# Shaping a nanobody against a Bacillus ferredoxin

The target is a ferredoxin from the Bacillus cereus group. Its site combines helical residues (E19, I47, G48, W49, E51, L52, Q55, E56 and R59) with loop residues (L20, P21, E22 and P46), placing a hydrophobic patch among mostly acidic polar groups.

Target sequence: MYTKVDKYTCIGCQICYSELPEIFASDPKGTAYVKLDDNKGTALIPIGWIELVKQEVNRCPVEAIKKDPDKPFS

Starting nanobody: QVQLVESGGGLVQAGGSLRLSCGASGTLSSIYLVGWYRQASGKQRELVASISKDDITDYADSVKGRFTISRDNAKNTVYLQMNSLKPEDTAVYYCKAIRLAGGRILTYWGQGTQVTVSS

Here is the predicted structure of the unmutated complex.
């Protein structure tokens, strides 16, 4: 699974990086990003963490967190 | 609720070994993932190793091949075996448990145990 945050959609609600700081962090404006790959969406999420990331995708109030089961984001 | 207690920290010479234990007051079978973290003085806390309920493990690059995480469900305990210790491994080590309940991520931290590696 690959994931990234659409920074144009993110409103800085803090849910994802408060609950799962191993994967998500905030920039200086409070916009979320994926730490693993500097938000590029090109690194595989470790298998043991996939369901946790899916929980944060579902909890994002504006659906800013994108996921793809098979393809890296370009 | 889950309470976590770390033990096994101490002073050790470089090249030595320590085994950390994370004992849980709740049942480990209800825990989705347990992670070991460390925080050196003046640094951010970092994930060192994790083990899922399905025994899937992951390690930070800095510890791969030297550290091993394992779980003993009968003792309700997660272990971190640390071999070939280096001075840069000096930190307070914490365990963290993550539960999934009702679509929520619930997090529980231990109090930490000091590991000091002398040169």
């Amino acid at each position: 699974m690959y994931t990234k945050v659409d920074k144009y959609t993110c409103i800085g609600c803090q849910i994802c990086y408060s609950e799962l700081p191993e994967i998500f962090a905030s920039d200086p404006k409070g916009t979320a990003y994926v730490k693993l790959d500097d938000n590029k969406g090109t690194a595989l999420i470790p298998i043991g963490w996939i369901e946790l990331v899916k929980q944060e995708v579902n909890r994002c109030p504006v659906e800013a967190i994108k996921k793809d089961p098979d393809k890296p984001f370009s | 609720q889950v309470q976590l207690v770390e033990s096994g920290g101490g002073l050790v010479q470089a090249g030595g070994s320590l085994r950390l234990s994370c004992g849980a007051s709740g049942t480990l079978s209800s825990i989705y993932l347990v992670g070991w973290y460390r925080q050196a003085s003046g640094k951010q806390r970092e994930l060192v190793a994790s083990i899922s309920k399905d025994d899937i493990t992951d390690y930070a690059d800095s510890v791969k091949g030297r550290f091993t995480i394992s779980r003993d469900n009968a003792k309700n305990t997660v272990y971190l075996q640390m071999n070939s210790l280096k001075p840069e491994d000096t930190a307070v080590y914490y365990c963290k448990a993550i539960r999934l309940a009702g679509g929520r991520i619930l997090t529980y931290w231990g109090q930490g145990t000091q590991v000091t590696v002398s040169s």

Numbering is sequential along each chain, with no antibody scheme applied. All structures and binding outcomes here are computed rather than measured. Each variant is compared with the template, the best design so far, and all substitutions are in the binder.

## 1. G103E

G103E appears to impair predicted binding. Both the glycine and the glutamate at this CDR3 position only graze target Q55 and R59, so the contacts leave the decline unexplained. The starting design remains the template.

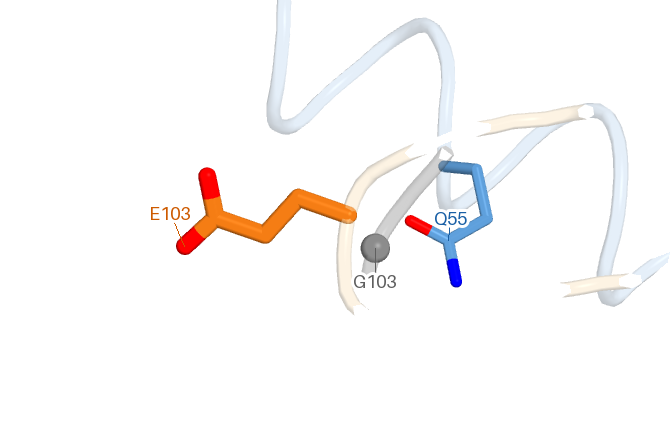
G103E near target Q55, with the old side chain gray, the new one orange and target residues blue. Dashes in these pictures mark polar contacts in a single prediction; only those that persist from model to model count as bonds in the text.

## 2. I56L

Modelled engagement of the target by the I56L variant is about unchanged. In CDR2, leucine rests against target I47 and G48 just as its isomer does. Binder I105 also gains contact with target E19, but the template stays.

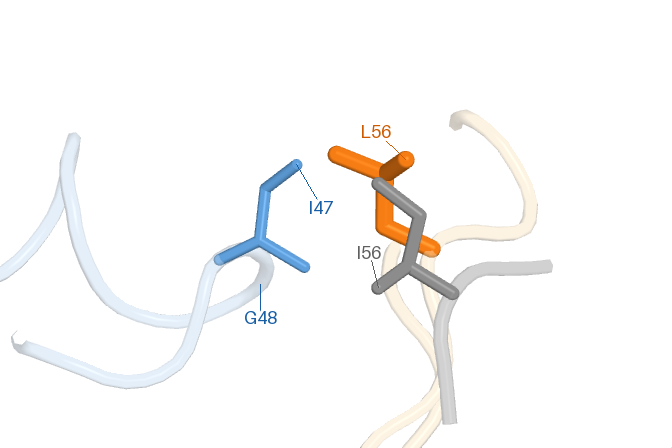
I56L beside target I47 and G48.

## 3. Y32L

If the binder is given Y32L, it is predicted to bind far worse. The CDR1 tyrosine lies against target E51 and L52, whereas the variant cannot be placed reliably. Leucine may suit this partly charged surface poorly because it has no polar group.

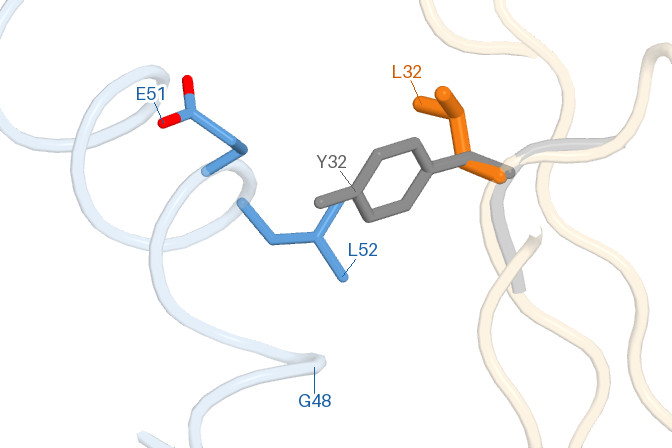
Y32L with target G48, E51 and L52.

## 4. L33M+S50L+L100F+G103L

The L33M+S50L+L100F+G103L combination sharply reduces predicted affinity, leaving no dependable model of the complex. In the template, binder L33 and S50 meet target W49, and binder L100 meets target L52 and Q55. Leucine cannot reproduce the serine's hydrogen bond to W49, though any of the changes could be responsible.

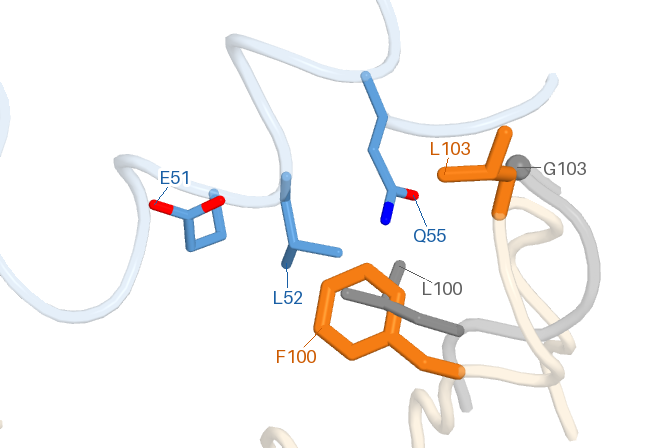
L100F and G103L with target E51, L52 and Q55.

## 5. R104E

R104E appears to impair predicted binding severely, and the binder's placement becomes uncertain. The CDR3 arginine forms a salt bridge with target E19, although it also sits near the like-charged target R59. Reversing the charge plausibly turns the attraction to E19 into repulsion.

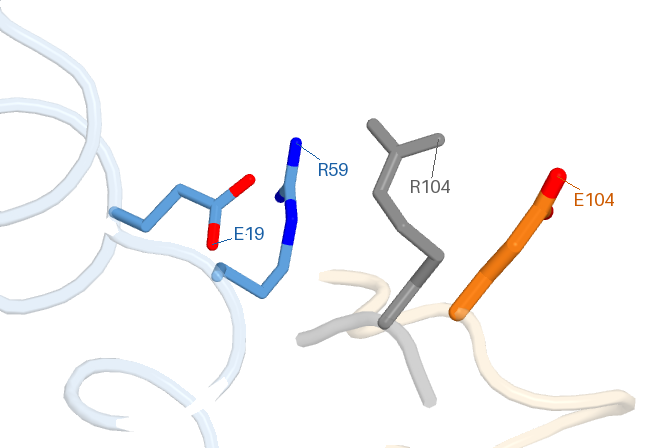
R104E with target E19 and R59.

## 6. I56E

Computed engagement by the I56E variant intensifies. Isoleucine touches target I47 and G48, while glutamate touches only I47, so the contacts do not explain the gain. Perhaps the position is exposed enough to favor a charged group. I56E enters the template.

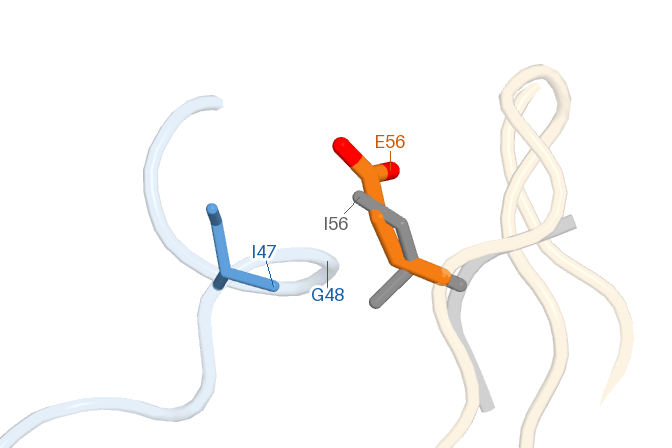
I56E beside target I47 and G48.

## 7. S52D+E56I+T57P+L100I

Given S52D+E56I+T57P+L100I, the binder is predicted to bind worse. Binder D52 sits more firmly against target G48 than serine does, and binder I100 adds target E51 to its contacts with L52 and Q55. The restored I56 loses touch with the target, and position 57 stays off the interface. Undoing I56E may contribute, but its share is not isolated.

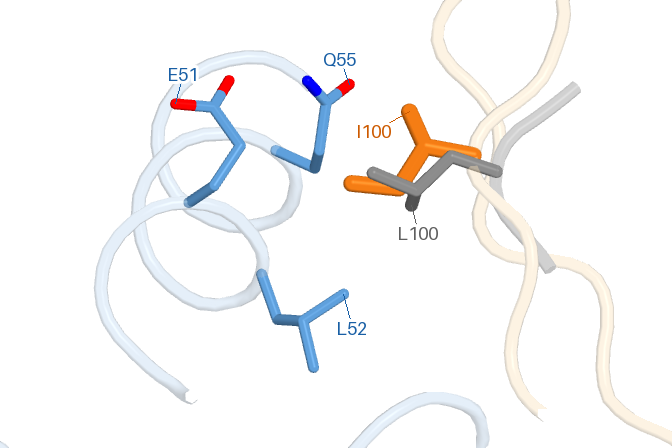
L100I with target E51, L52 and Q55.

## 8. S52Q

The S52Q substitution greatly reduces predicted affinity, and no convincing binding mode emerges. The CDR2 serine only brushes target G48. A light contact need not mean spare room, and the longer glutamine may crowd the target backbone.

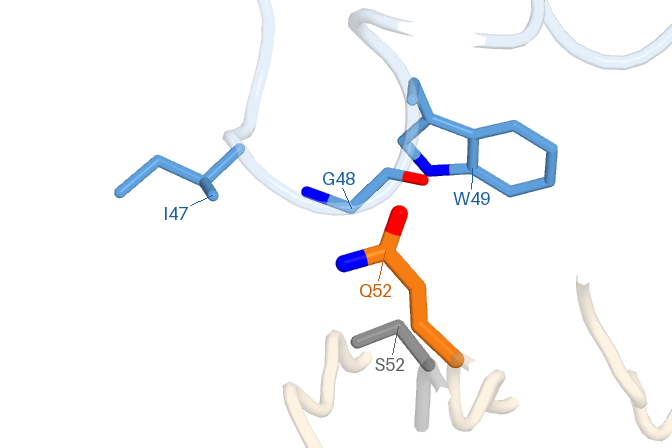
S52Q with target I47, G48 and W49.

## 9. I98L+G103E+R104N+T107S

I98L+G103E+R104N+T107S appears to improve predicted binding. Binder E103 now lies against target R59 and makes backbone hydrogen bonds to it and to Q55. In this template, binder R104 merely brings a like charge near R59, and asparagine replaces that with a hydrogen bond. Binder L98 keeps target W49 but loses L52, while position 107 remains out of contact.

Elsewhere, binder L33 reaches target L52, binder S52 settles against G48, and the backbone of binder G102 bonds to Q55. G103E is unfavorable alone in variant 1, so its context seems to matter. No single substitution can be credited, and all four enter the template.

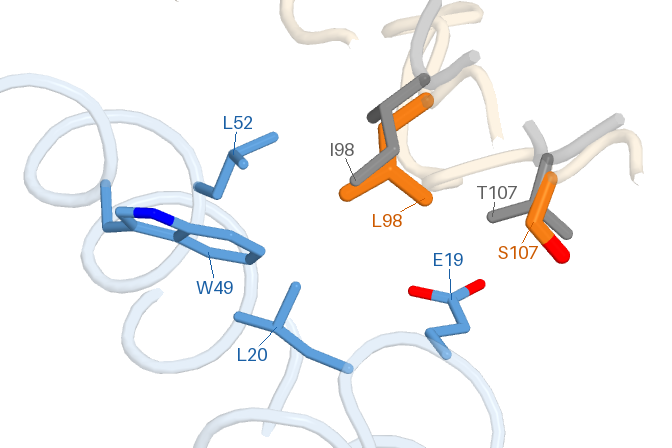
I98L and T107S with target E19, L20, W49 and L52.

## 10. L33F+S50R+S52N+K96W

Predicted engagement by the L33F+S50R+S52N+K96W variant wanes drastically, with no trustworthy complex. Larger side chains replace those meeting target G48, W49 and L52, and tryptophan cannot keep the salt bridge from binder K96 to target E22. Either crowding or the lost charge could contribute.

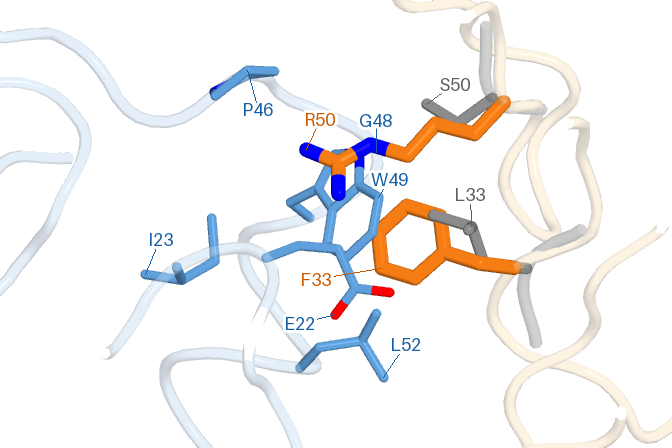
S50R and L33F with target E22, G48, W49 and L52.

## 11. L33G

With L33G, the binder is expected to bind far worse, and its position on the target is unresolved. The CDR1 leucine spans target W49 and L52. Glycine removes that hydrophobic cover and may also loosen the loop.

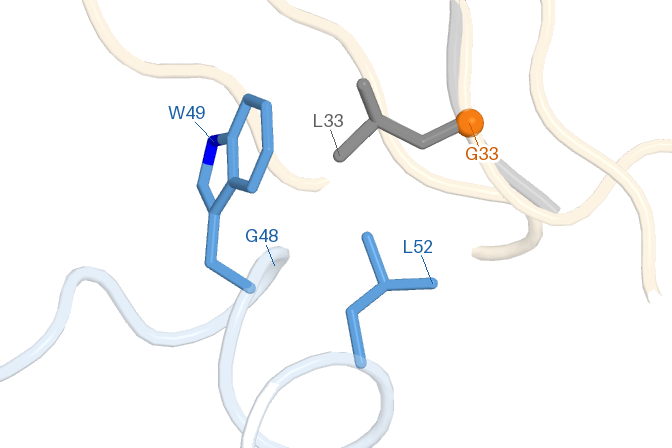
L33G with target G48, W49 and L52.

## 12. S50Q+D58M+K96M+N104R

The S50Q+D58M+K96M+N104R combination reduces predicted affinity steeply and yields no reliable placement. It alters the partners of target W49, P46, E22 and R59, respectively. Methionine cannot form the salt bridge to E22, and arginine returns positive charge near R59, but these effects cannot be separated.

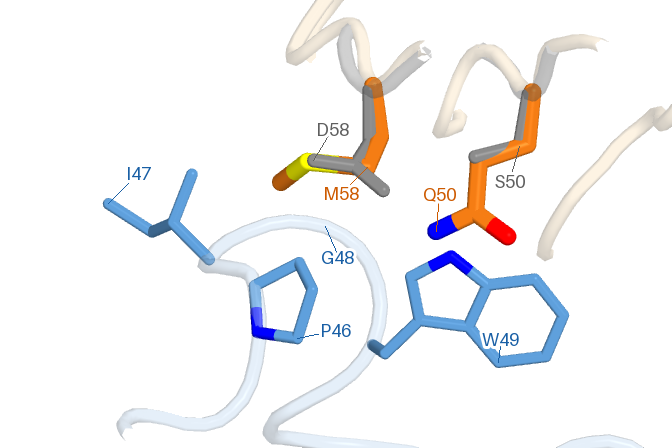
D58M and S50Q with target P46, I47, G48 and W49.

## 13. Y32T

Y32T appears to improve predicted binding. Threonine keeps the tyrosine's contacts with target E51 and L52. Binder K53 gains a salt bridge to E51, binder L100 also reaches E51, and binder L98 meets L52. Meanwhile, binder E103 gives up its packing and backbone bond with target R59.

A compact side chain may let neighbors approach while retaining a hydroxyl, which leucine lacks in variant 3, though that variant has a different template. Y32T is carried forward.

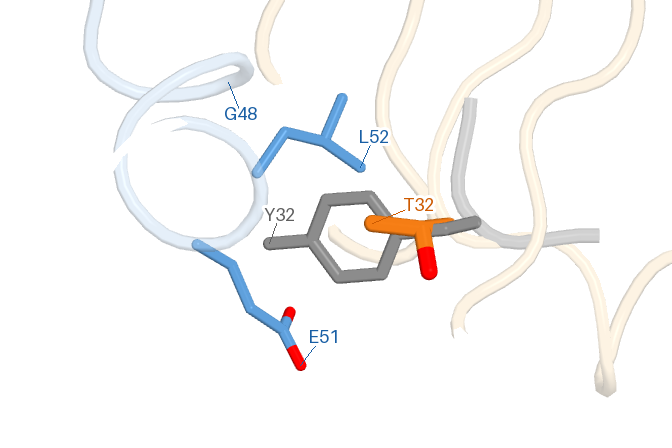
Y32T with target G48, E51 and L52.

## 14. L98Q

Modelled engagement by the L98Q variant falls sharply, leaving the complex ill defined. The CDR3 leucine nestles against target W49 and L52. Burying a polar amide there probably costs hydration without supplying a compensating bond.

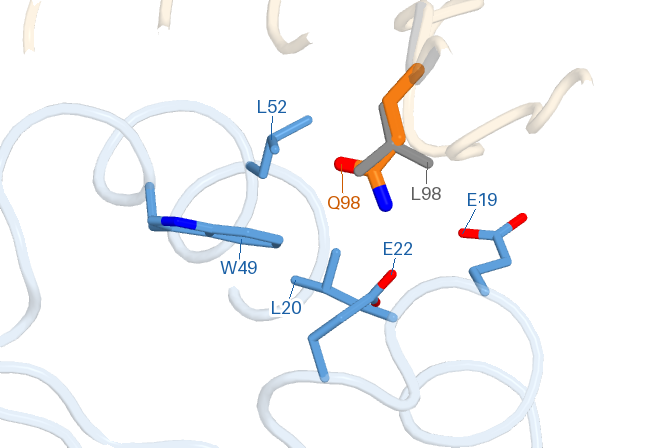
L98Q with target E22, W49 and L52.

## 15. E56Y

Given E56Y, the binder is expected to bind about as well as before. Tyrosine touches target I47, as glutamate does. Binder N104 gains contact with target E19, while binder L100 loses target L52. Position 56 evidently does not need a charge, and the template keeps E56.

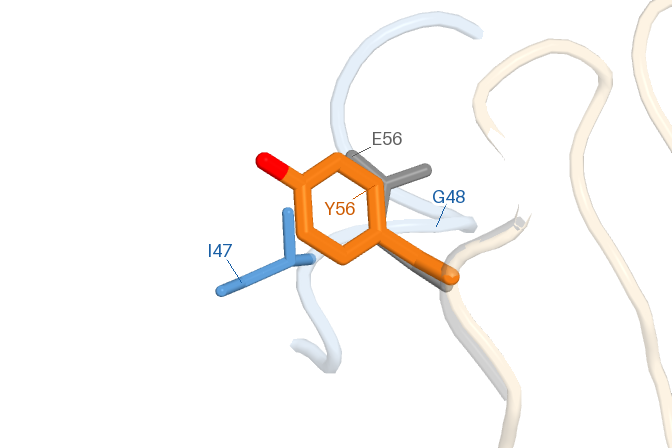
E56Y beside target I47 and G48.

## 16. L33E+S52T+N104D+I105Y

The L33E+S52T+N104D+I105Y combination markedly reduces predicted affinity, and no credible arrangement is found. In the template, binder I105 fits among target E19, L20, L52, Q55 and E56, with a backbone hydrogen bond to E19. Tyrosine may be too large there. New acids beside target W49 and E19 are also suspects.

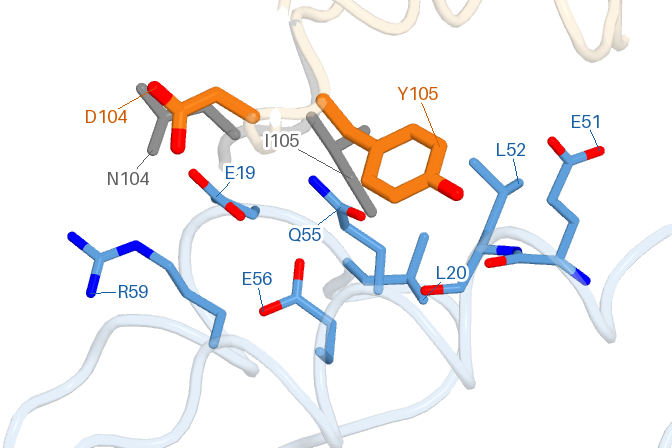
I105Y and N104D with target E19, L20, L52, Q55, E56 and R59.

## 17. L33I+S52F+D58E+I105Y

L33I+S52F+D58E+I105Y appears to impair predicted binding greatly, with no well-defined complex. The substitutions reshape the side chain against target W49, add a ring beside G48 and lengthen the acid at P46. I105Y recurs from variant 16, but is never tested alone.

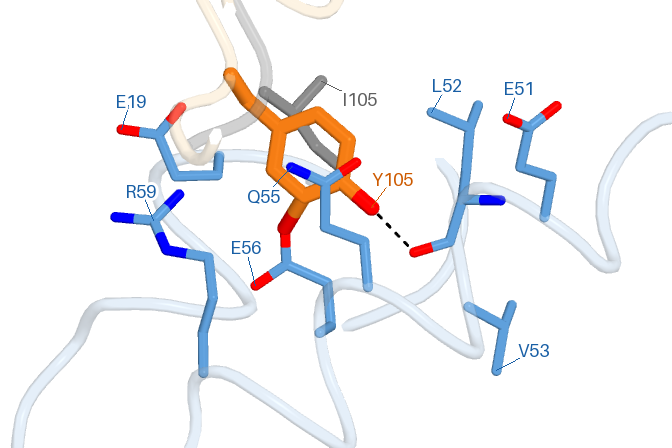
I105Y with target E19, L52, Q55 and E56.

## 18. L33Y

Computed engagement by the L33Y variant drops steeply, and the binder finds no clear seat. Tyrosine may overfill the space that leucine occupies against target W49 and L52. Together with L33G, this suggests a narrow size preference.

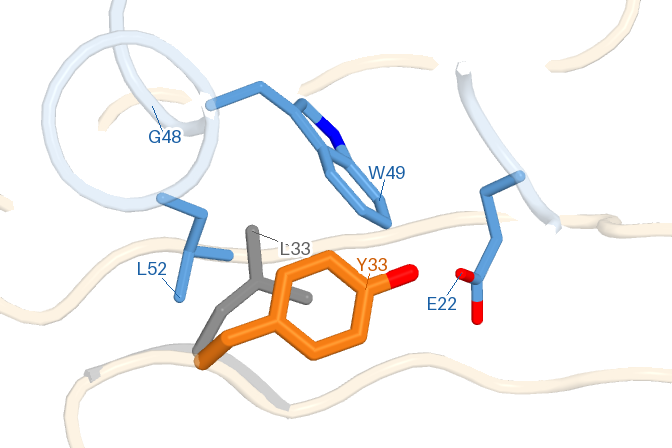
L33Y with target G48, W49 and L52.

## 19. S50R

If the binder is given S50R, it is predicted to bind far worse. The CDR2 serine both touches and hydrogen bonds to target W49, whereas the variant has no dependable placement. Arginine can donate hydrogen bonds too, but is probably too long for this space.

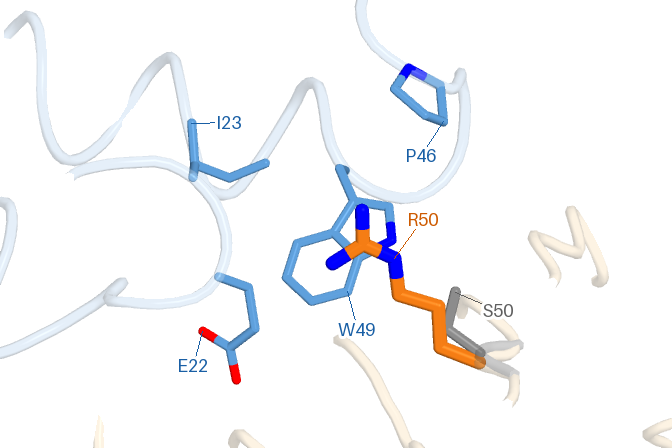
S50R with target E22, P46 and W49.

## What the predictions favor

The best design is variant 13, which carries Y32T+I56E+I98L+G103E+R104N+T107S. It has a confidently modelled interface and is predicted to bind far better than the start.

Final sequence: QVQLVESGGGLVQAGGSLRLSCGASGTLSSITLVGWYRQASGKQRELVASISKDDETDYADSVKGRFTISRDNAKNTVYLQMNSLKPEDTAVYYCKALRLAGENILSYWGQGTQVTVSS

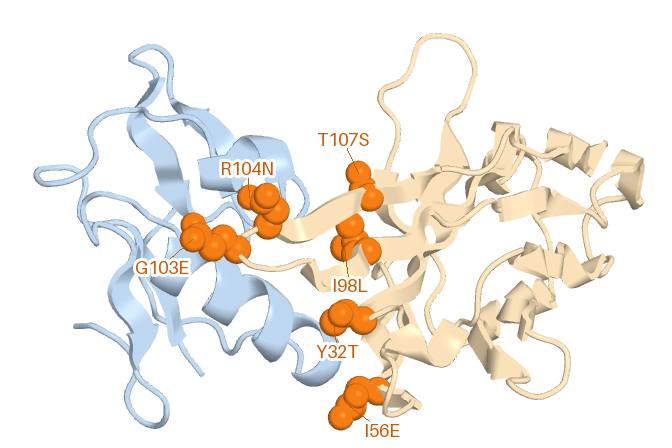
The final complex, with the target pale blue, the binder pale orange and side chains that differ from the start as orange spheres.

At the center, the predictions favor medium aliphatic side chains. Binder L33 and L98 cover target W49 and L52, framework L47 adds to the cover of W49, and binder L100 and I105 extend the contact toward Q55. Small hydroxyl residues suit binder positions 32, 50 and 52, with S50 hydrogen bonding to target W49.

Around this core, the modelled interface pairs opposite charges: binder K53 with target E51, binder K96 with target E22, and binder E103 with target R59. Framework Y37 also hydrogen bonds to E22, while the CDR3 backbone bonds to target E19 and Q55. Binder position 56 is comparatively tolerant, with glutamate and tyrosine faring alike.

The predictions disfavor long side chains at binder positions 50 and 52, glycine or tyrosine at 33, leucine at 32, a polar amide at 98, and an acid at 104 near target E19.